The target was the cupin type-2 domain of YrkC, an uncharacterized protein from Bacillus subtilis: LMSLGIGEDIGLEIHPNVDQFLRIEQGRGIVKMGKSKDHLNFQRNVYDDSAIVVPAGTWHNVINTGNTPLKLYSIY

The starting design was a minibinder of 77 residues: DKYVRRELDVTIEARQGGELKRRPLYLFIEMKESVSFARVRRFVKRSFKAALSEPSSARREAAMRQTMARLRELANQ

Here is the predicted structure of the unmutated complex.
């Protein structure tokens, strides 16, 4: 389980060989995904119990846009 | 076979802490063009709901890994 402070993010990442599942446990944020680190054109608001599946080879980030800590976990 | 990228934005219901919640699931998937998108969407909606309803965190994690593996198999049929 990870906790992001206000305005923090997990950091732009790519996992070339593994799919990733993300679940928001508490808080509000934005998920961004895309085929290149400079063009994350899939962007969605996320909140409690939101789920995201990031396929292998997809750039992604999650940013806390709320006013409370954003708690989430990932499964690889 | 040619692969296409599909985006899903589906609503799932999952119980957490005894409370039923309806929240979106967002998914990118690369799948063979010949695989039915409607079939994949139905699988995702039903199977992720089931996996996320597991009562312990260890069981939920195991169920999620299995569900993700099954999804990849379906996408490559």
């Amino acid at each position: 389980l990870m906790s992001l402070g206000i305005g923090e993010d997990i950091g732009l990442e790519i996992h070339p060989n593994v799919d990733q599942f993300l679940r928001i446990e508490q808080g509000r944020g934005i998920v961004k995904m895309g085929k290149s680190k400079d063009h994350l054109n899939f962007q969605r608001n996320v909140y409690d119990d939101s789920a995201i599946v990031v396929p292998a080879g997809t750039w992604h980030n999650v940013i806390n846009t709320g006013n409370t800590p954003l708690k989430l976990y990932s499964i690889y | 076979d040619k692969y296409v990228r599909r985006e899903l934005d589906v609503t799932i219901e999952a119980r957490q802490g005894g409370e039923l919640k309806r929240r979106p699931l967002y998914l990118f998937i690369e799948m063979k063009e010949s695989v039915s998108f409607a079939r994949v969407r139905r699988f995702v909606k039903r199977s992720f709901k089931a996996a996320l309803s597991e009562p312990s965190s260890a069981r939920r994690e195991a169920a999620m890994r299995q569900t993700m593996a099954r999804l990849r198999e379906l996408a490559n049929q």

The site lay mostly on the target's β-strands. The binder's second strand paired, backbone to backbone, with target Ala51 and Val53, while its first strand faced Lys35, Phe42 and Arg44. Its two helices covered a largely nonpolar patch around target Phe21, Val53 and Ile75, bordered by Asp19. All structures and outcomes described here were computed, and none was tested by experiment.

The first variant combined two binder mutations, Gln16 to Lys and Arg65 to Met. Gln16 had only grazed target Asp49, whereas Arg65, on the second helix, had rested on Ile75 and hydrogen-bonded to the backbone of Tyr76. The variant showed about the same predicted binding, and the starting design remained the running best. The binder could not be placed reliably on the target, so the roles of the new side chains stayed unknown.

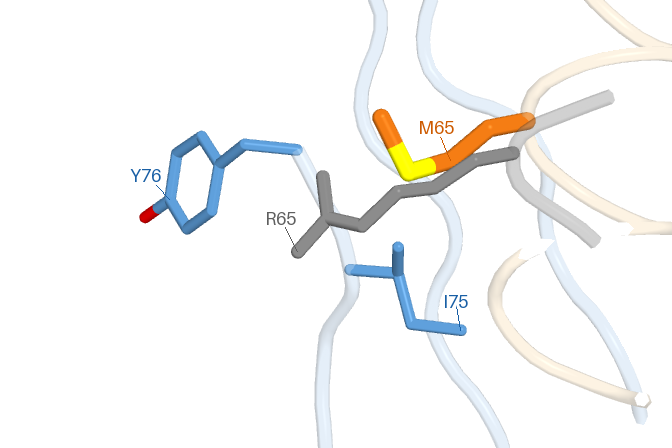
Binder Arg65 to Met near target Ile75 and Tyr76, with the old side chain in gray, the new one in orange and target residues in blue. Here and below, any dashes link polar atoms that lie close in one sampled model; the discussion ignores those that don't recur across predictions.

Glu30 to Gln neutralized a residue on the binder's second strand that had formed a salt bridge with target Lys35. With this mutation, binding was expected to persist almost unchanged, and the running best stood. Gln30 found no steady partner, and binder Arg5 lost its contact with the like-charged Lys35. Relief of that repulsion may have offset the lost attraction.

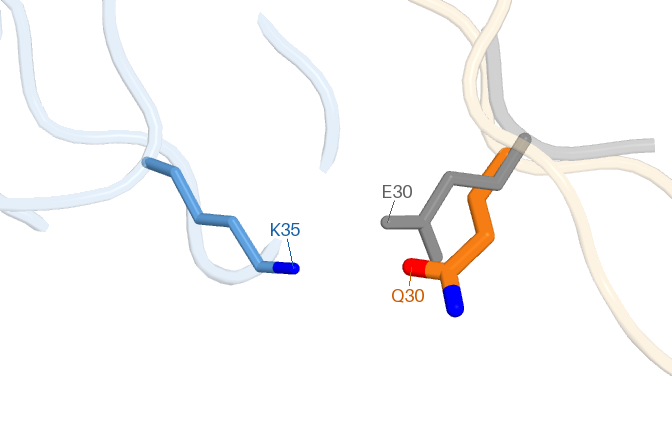
Binder Glu30 to Gln beside target Lys35.

Leu27 to Phe was then paired with Glu30 to Gln. Binder Leu27 had lain against target Val53, and Glu30 had bridged to Lys35. The pair impaired predicted binding and was set aside. No dependable pose emerged. Because Gln30 alone had made little difference, suspicion fell on the phenyl ring, perhaps too bulky for the space beside Val53.

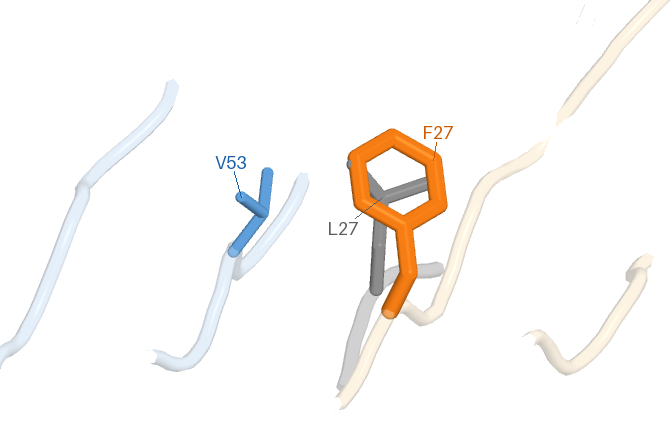
Binder Leu27 to Phe beside target Val53.

Tyr26 to Glu altered the middle of the binder's pairing strand. The tyrosine had nestled against target Phe42, Arg44 and Val46 and hydrogen-bonded to the backbone of Asn45, while its own backbone paired with Ala51 and Val53. This variant showed poorer predicted binding and was dropped. Its placement was uncertain, but a small, charged carboxylate would be unlikely to replace an aromatic ring on that partly nonpolar surface.

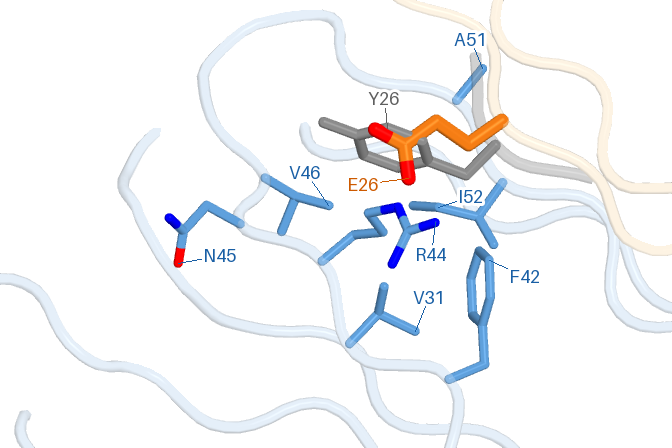
Binder Tyr26 to Glu among target residues including Phe42, Arg44, Asn45 and Val46.

Pro24 to Leu replaced a binder residue that had touched target Tyr47 and shared a backbone hydrogen bond with Ala51. With leucine in place, binding was expected to stay much the same, and proline was retained. The modelled arrangement was too uncertain to show whether leucine made similar contacts.

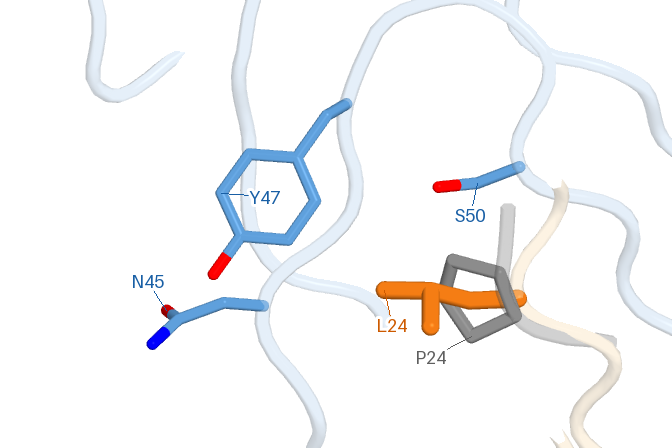
Binder Pro24 to Leu near target Asn45, Tyr47 and Ser50.

Gln16 to His returned to the binder's first strand, where glutamine had made only glancing contact with target Asp49. The mutation slightly improved predicted binding, and this variant became the running best. His16 lay against Asp49 and hydrogen-bonded to it, while binder Arg23 gained a salt bridge with target Asp48. The imidazole ring probably offered the carboxylate a better-positioned donor than the flexible amide had.

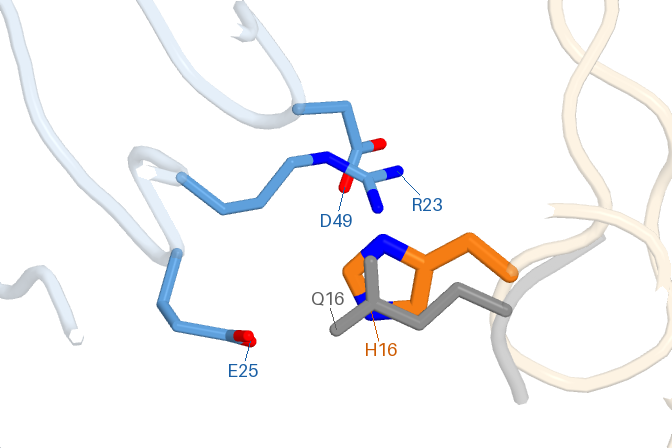
Binder Gln16 to His near target Arg23, Glu25 and Asp49.

Arg23 to Ile removed a charge from the binder's second strand. The arginine had touched target Tyr47 and Asp49, hydrogen-bonded to the backbone of Asp48 and formed salt bridges with both aspartates. The variant showed far better predicted binding and took over as the running best. Ile23 gave up those polar links and leaned on the target's own Arg23. Elsewhere, binder Phe28 exchanged contact with target Pro55 for Lys35, and binder Arg65 settled against Tyr76. A β-branched residue suits a strand, and removing a positive charge near the target's arginine may also have helped. Exposed salt bridges often contribute little, because their partners are already well solvated by water.

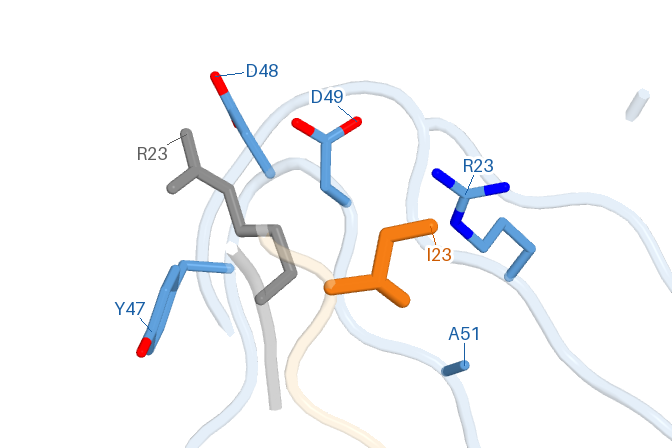
Binder Arg23 to Ile near target Arg23, Tyr47, Asp48 and Asp49.

Asp9 to Glu lengthened a side chain on the binder's first strand that had formed a salt bridge with target Arg44. With the longer acid, binding was expected to weaken, so aspartate stayed. Glu9 kept the bridge, but binder Glu7 lost its own link to Arg44, and binder Phe28 traded target Gly34 and Lys35 for Pro55. The extra methylene may have disturbed the way neighboring acids shared the arginine.

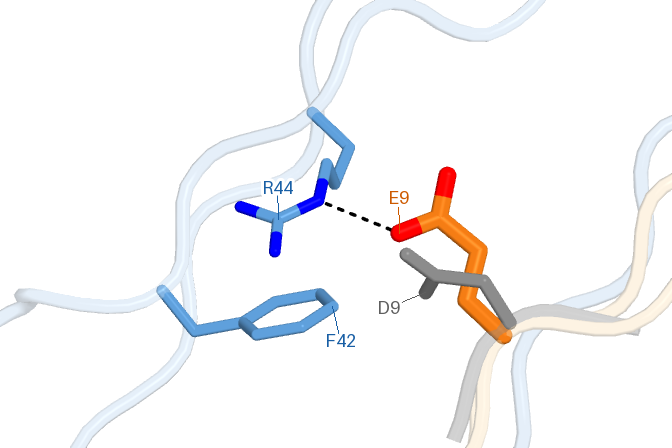
Binder Asp9 to Glu beside target Phe42 and Arg44.

Ile23 to Tyr and Arg72 to Lys were made together. Binder Ile23 had rested on target Arg23, and binder Arg72, on the second helix, had formed a salt bridge with Asp19. The combination greatly impaired predicted binding and was not kept. Tyr23 still reached target Arg23 and also met Asp49, but Lys72 scarcely reached Asp19. Binder Arg5 and Lys21 came near positive target residues, and binder Met64 lost Ile75. The missing salt bridge was a plausible cause, although neither mutation was tested alone.

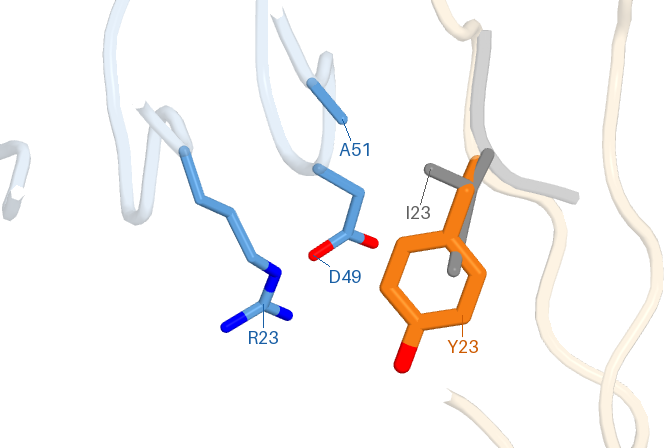
Binder Ile23 to Tyr near target Arg23, Asp49 and Ala51.

Met68 to Asn put a short amide on the binder's second helix, where methionine had stretched across target Asp19, Gln20 and Phe21. The variant showed far poorer predicted binding and was discarded. Asn68 hydrogen-bonded to Asp19 and still touched Phe21, but no longer Gln20. Target Arg23 also lost binder Ile23 and acquired the like-charged binder Arg60 as a neighbor. The new hydrogen bond apparently could not repay the loss of a long nonpolar side chain beside the aromatic ring.

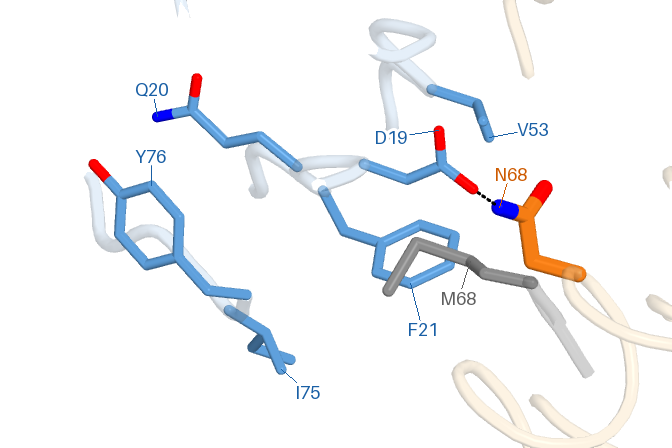
Binder Met68 to Asn among target residues including Asp19, Gln20 and Phe21.

Asp9 to Ile exchanged the binder's aspartate, a salt-bridge partner of target Arg44, for a hydrocarbon side chain. After this exchange, binding was expected to hold roughly steady, and the running best was unchanged. Ile9 sat against both Phe42 and Arg44 of the target. Nonpolar contact seemed able to stand in for the ion pair, so charge alone did not decide what suited this position.

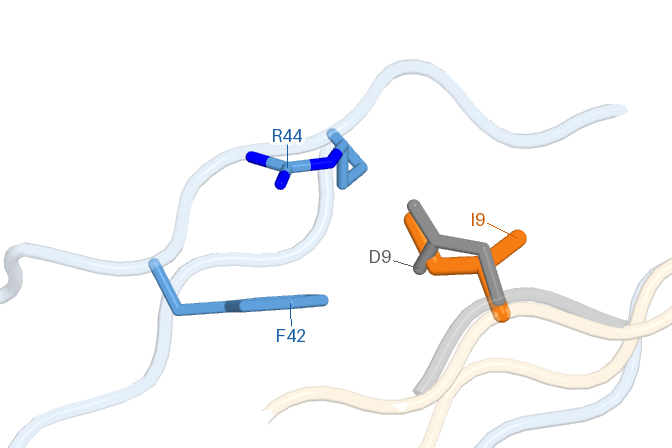
Binder Asp9 to Ile beside target Phe42 and Arg44.

Pro24 to Thr introduced a hydroxyl where the binder's proline had lain against target Tyr47 and Ser50 and paired with the backbone of Ala51. It slightly impaired predicted binding and was not carried forward. Thr24 hydrogen-bonded to Tyr47 and added a backbone bond with Asp49, but the ring's packing was gone. Polar groups must shed water to pair, which may explain why the added bonds brought no net gain.

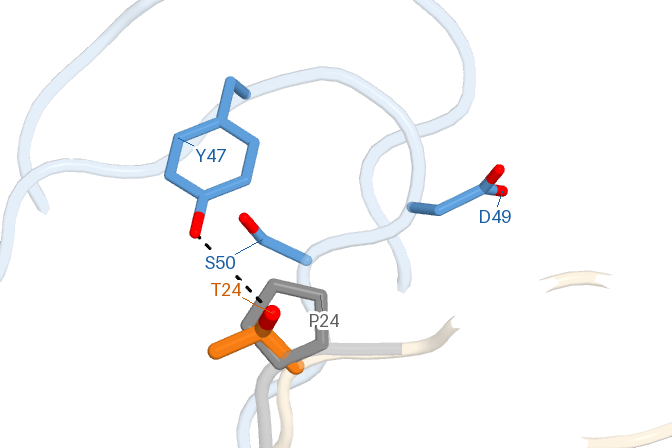
Binder Pro24 to Thr near target Tyr47, Asp49 and Ser50.

Lys21 to Tyr changed a residue on the binder's second strand that, in the running best, only brushed target Asp49. The variant showed essentially unchanged predicted binding, and lysine stayed. Tyr21 made just marginal contact with target Arg23 and Asp49, and other contacts came and went elsewhere. The position was probably too peripheral for a ring to bury much surface.

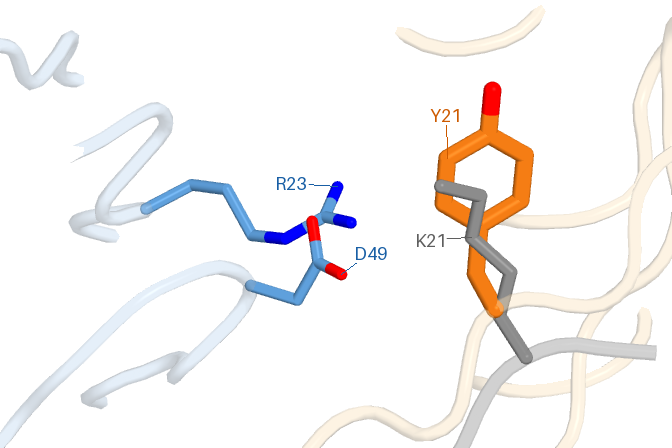
Binder Lys21 to Tyr near target Arg23 and Asp49.

Glu30 to Leu placed a nonpolar side chain where the binder had formed a salt bridge with target Lys35. With this mutation, binding was expected to weaken sharply, and glutamate was kept. Leu30 had no lasting target contact, binder Arg5 came close to the like charge of Lys35, and binder Phe28, Met64 and Arg65 all lost some packing. Since glutamine had been tolerated in the starting design, the missing bridge seemed an incomplete explanation. The position may have needed polarity more than charge, or mattered more in this later background.

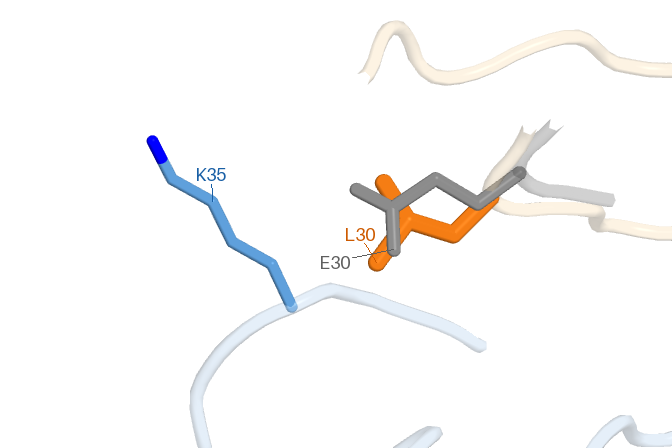
Binder Glu30 to Leu beside target Lys35.

Pro24 to Trp put a large indole in place of the compact binder ring that had fitted against target Tyr47 and Ser50. It impaired predicted binding, leaving the running best as it was. Trp24 kept those neighbors and added packing and a backbone bond with Asp49. However, binder Ile23 lost target Arg23, binder Tyr26 lost Phe42, and binder Glu7 lost its bridge to Arg44. Making room for the indole appeared to cost contacts elsewhere along the strands.

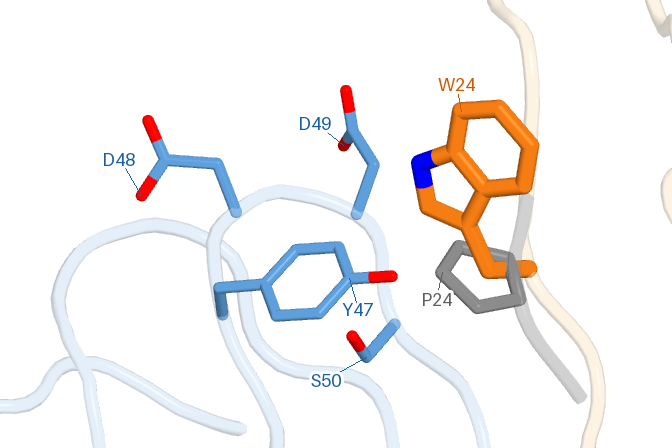
Binder Pro24 to Trp near target Tyr47, Asp48, Asp49 and Ser50.

Phe28 to Ser and Met64 to Ile changed the binder's second strand and second helix at once. Phe28 had touched target Met33, Gly34, Lys35, Phe42 and Thr58, while Met64 had covered Phe21 and Ile75. The variant showed far better predicted binding and became the running best. Ser28 kept contact with Met33 and made a backbone hydrogen bond to Thr58, and Ile64 retained the methionine's partners. Binder Arg5 now lay against target Gly34 and hydrogen-bonded to Thr58, and binder Met68 reached Val53, although Glu7 lost its bridge to target Arg44. Serine may have made room for Arg5, and isoleucine may have filled its patch with less loss of flexibility, but the two contributions could not be separated.

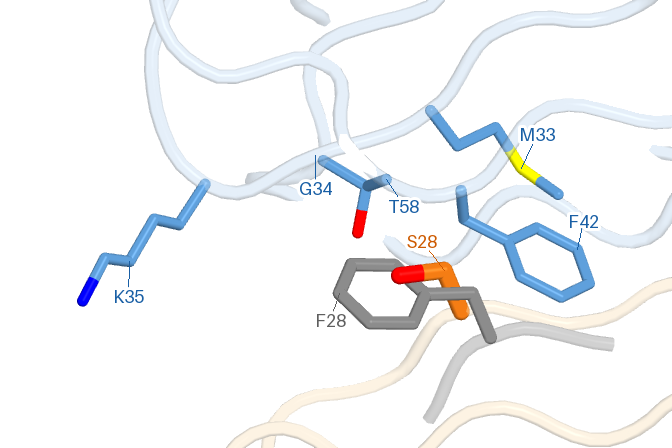
Binder Phe28 to Ser near target Met33, Gly34, Lys35, Phe42 and Thr58.

That variant was the best of the series, with a confidently modelled interface and far better predicted binding than the start. It carried Gln16 to His, Arg23 to Ile, Phe28 to Ser and Met64 to Ile: DKYVRRELDVTIEARHGGELKRIPLYLSIEMKESVSFARVRRFVKRSFKAALSEPSSARREAAIRQTMARLRELANQ

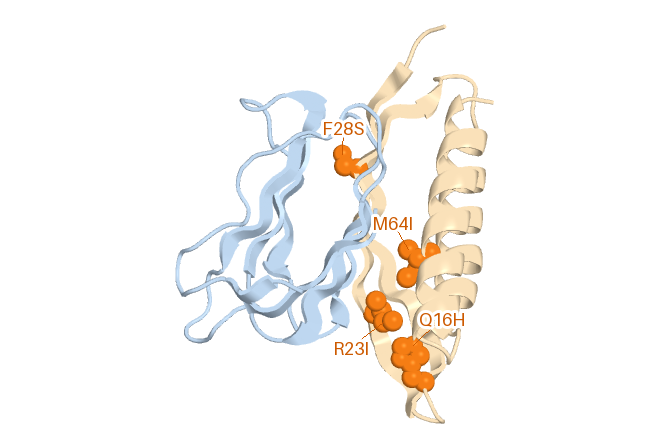
The whole final complex, with the target in pale blue, the binder in pale orange and the side chains that differ from the start as orange spheres.

The predictions favored a binder that paired a strand with target Ala51 and Val53 and lined it with side chains of fitting size. On that strand they favored isoleucine at 23 against the target's arginine, a compact proline at 24, aromatic tyrosine at 26 and leucine at 27. On the second helix they favored a long nonpolar Met68 over target Phe21, probably supported by Arg72 opposite Asp19. Small Ser28 and branched Ile64 were favored as a pair, and His16 offered a slight advantage. Binder position 9 accepted aspartate or isoleucine, and position 21 lysine or tyrosine.

The predictions disfavored an acid at binder position 26, a short amide at 68, leucine at 30, the longer acid at 9 and tryptophan at 24, with a milder penalty for threonine there. Aromatic rings at 23 and 27 were suspect, though tried only alongside other mutations. Across this site, modelled binding seemed to depend more on how well each side chain fitted among its neighbors than on adding hydrogen bonds or salt bridges.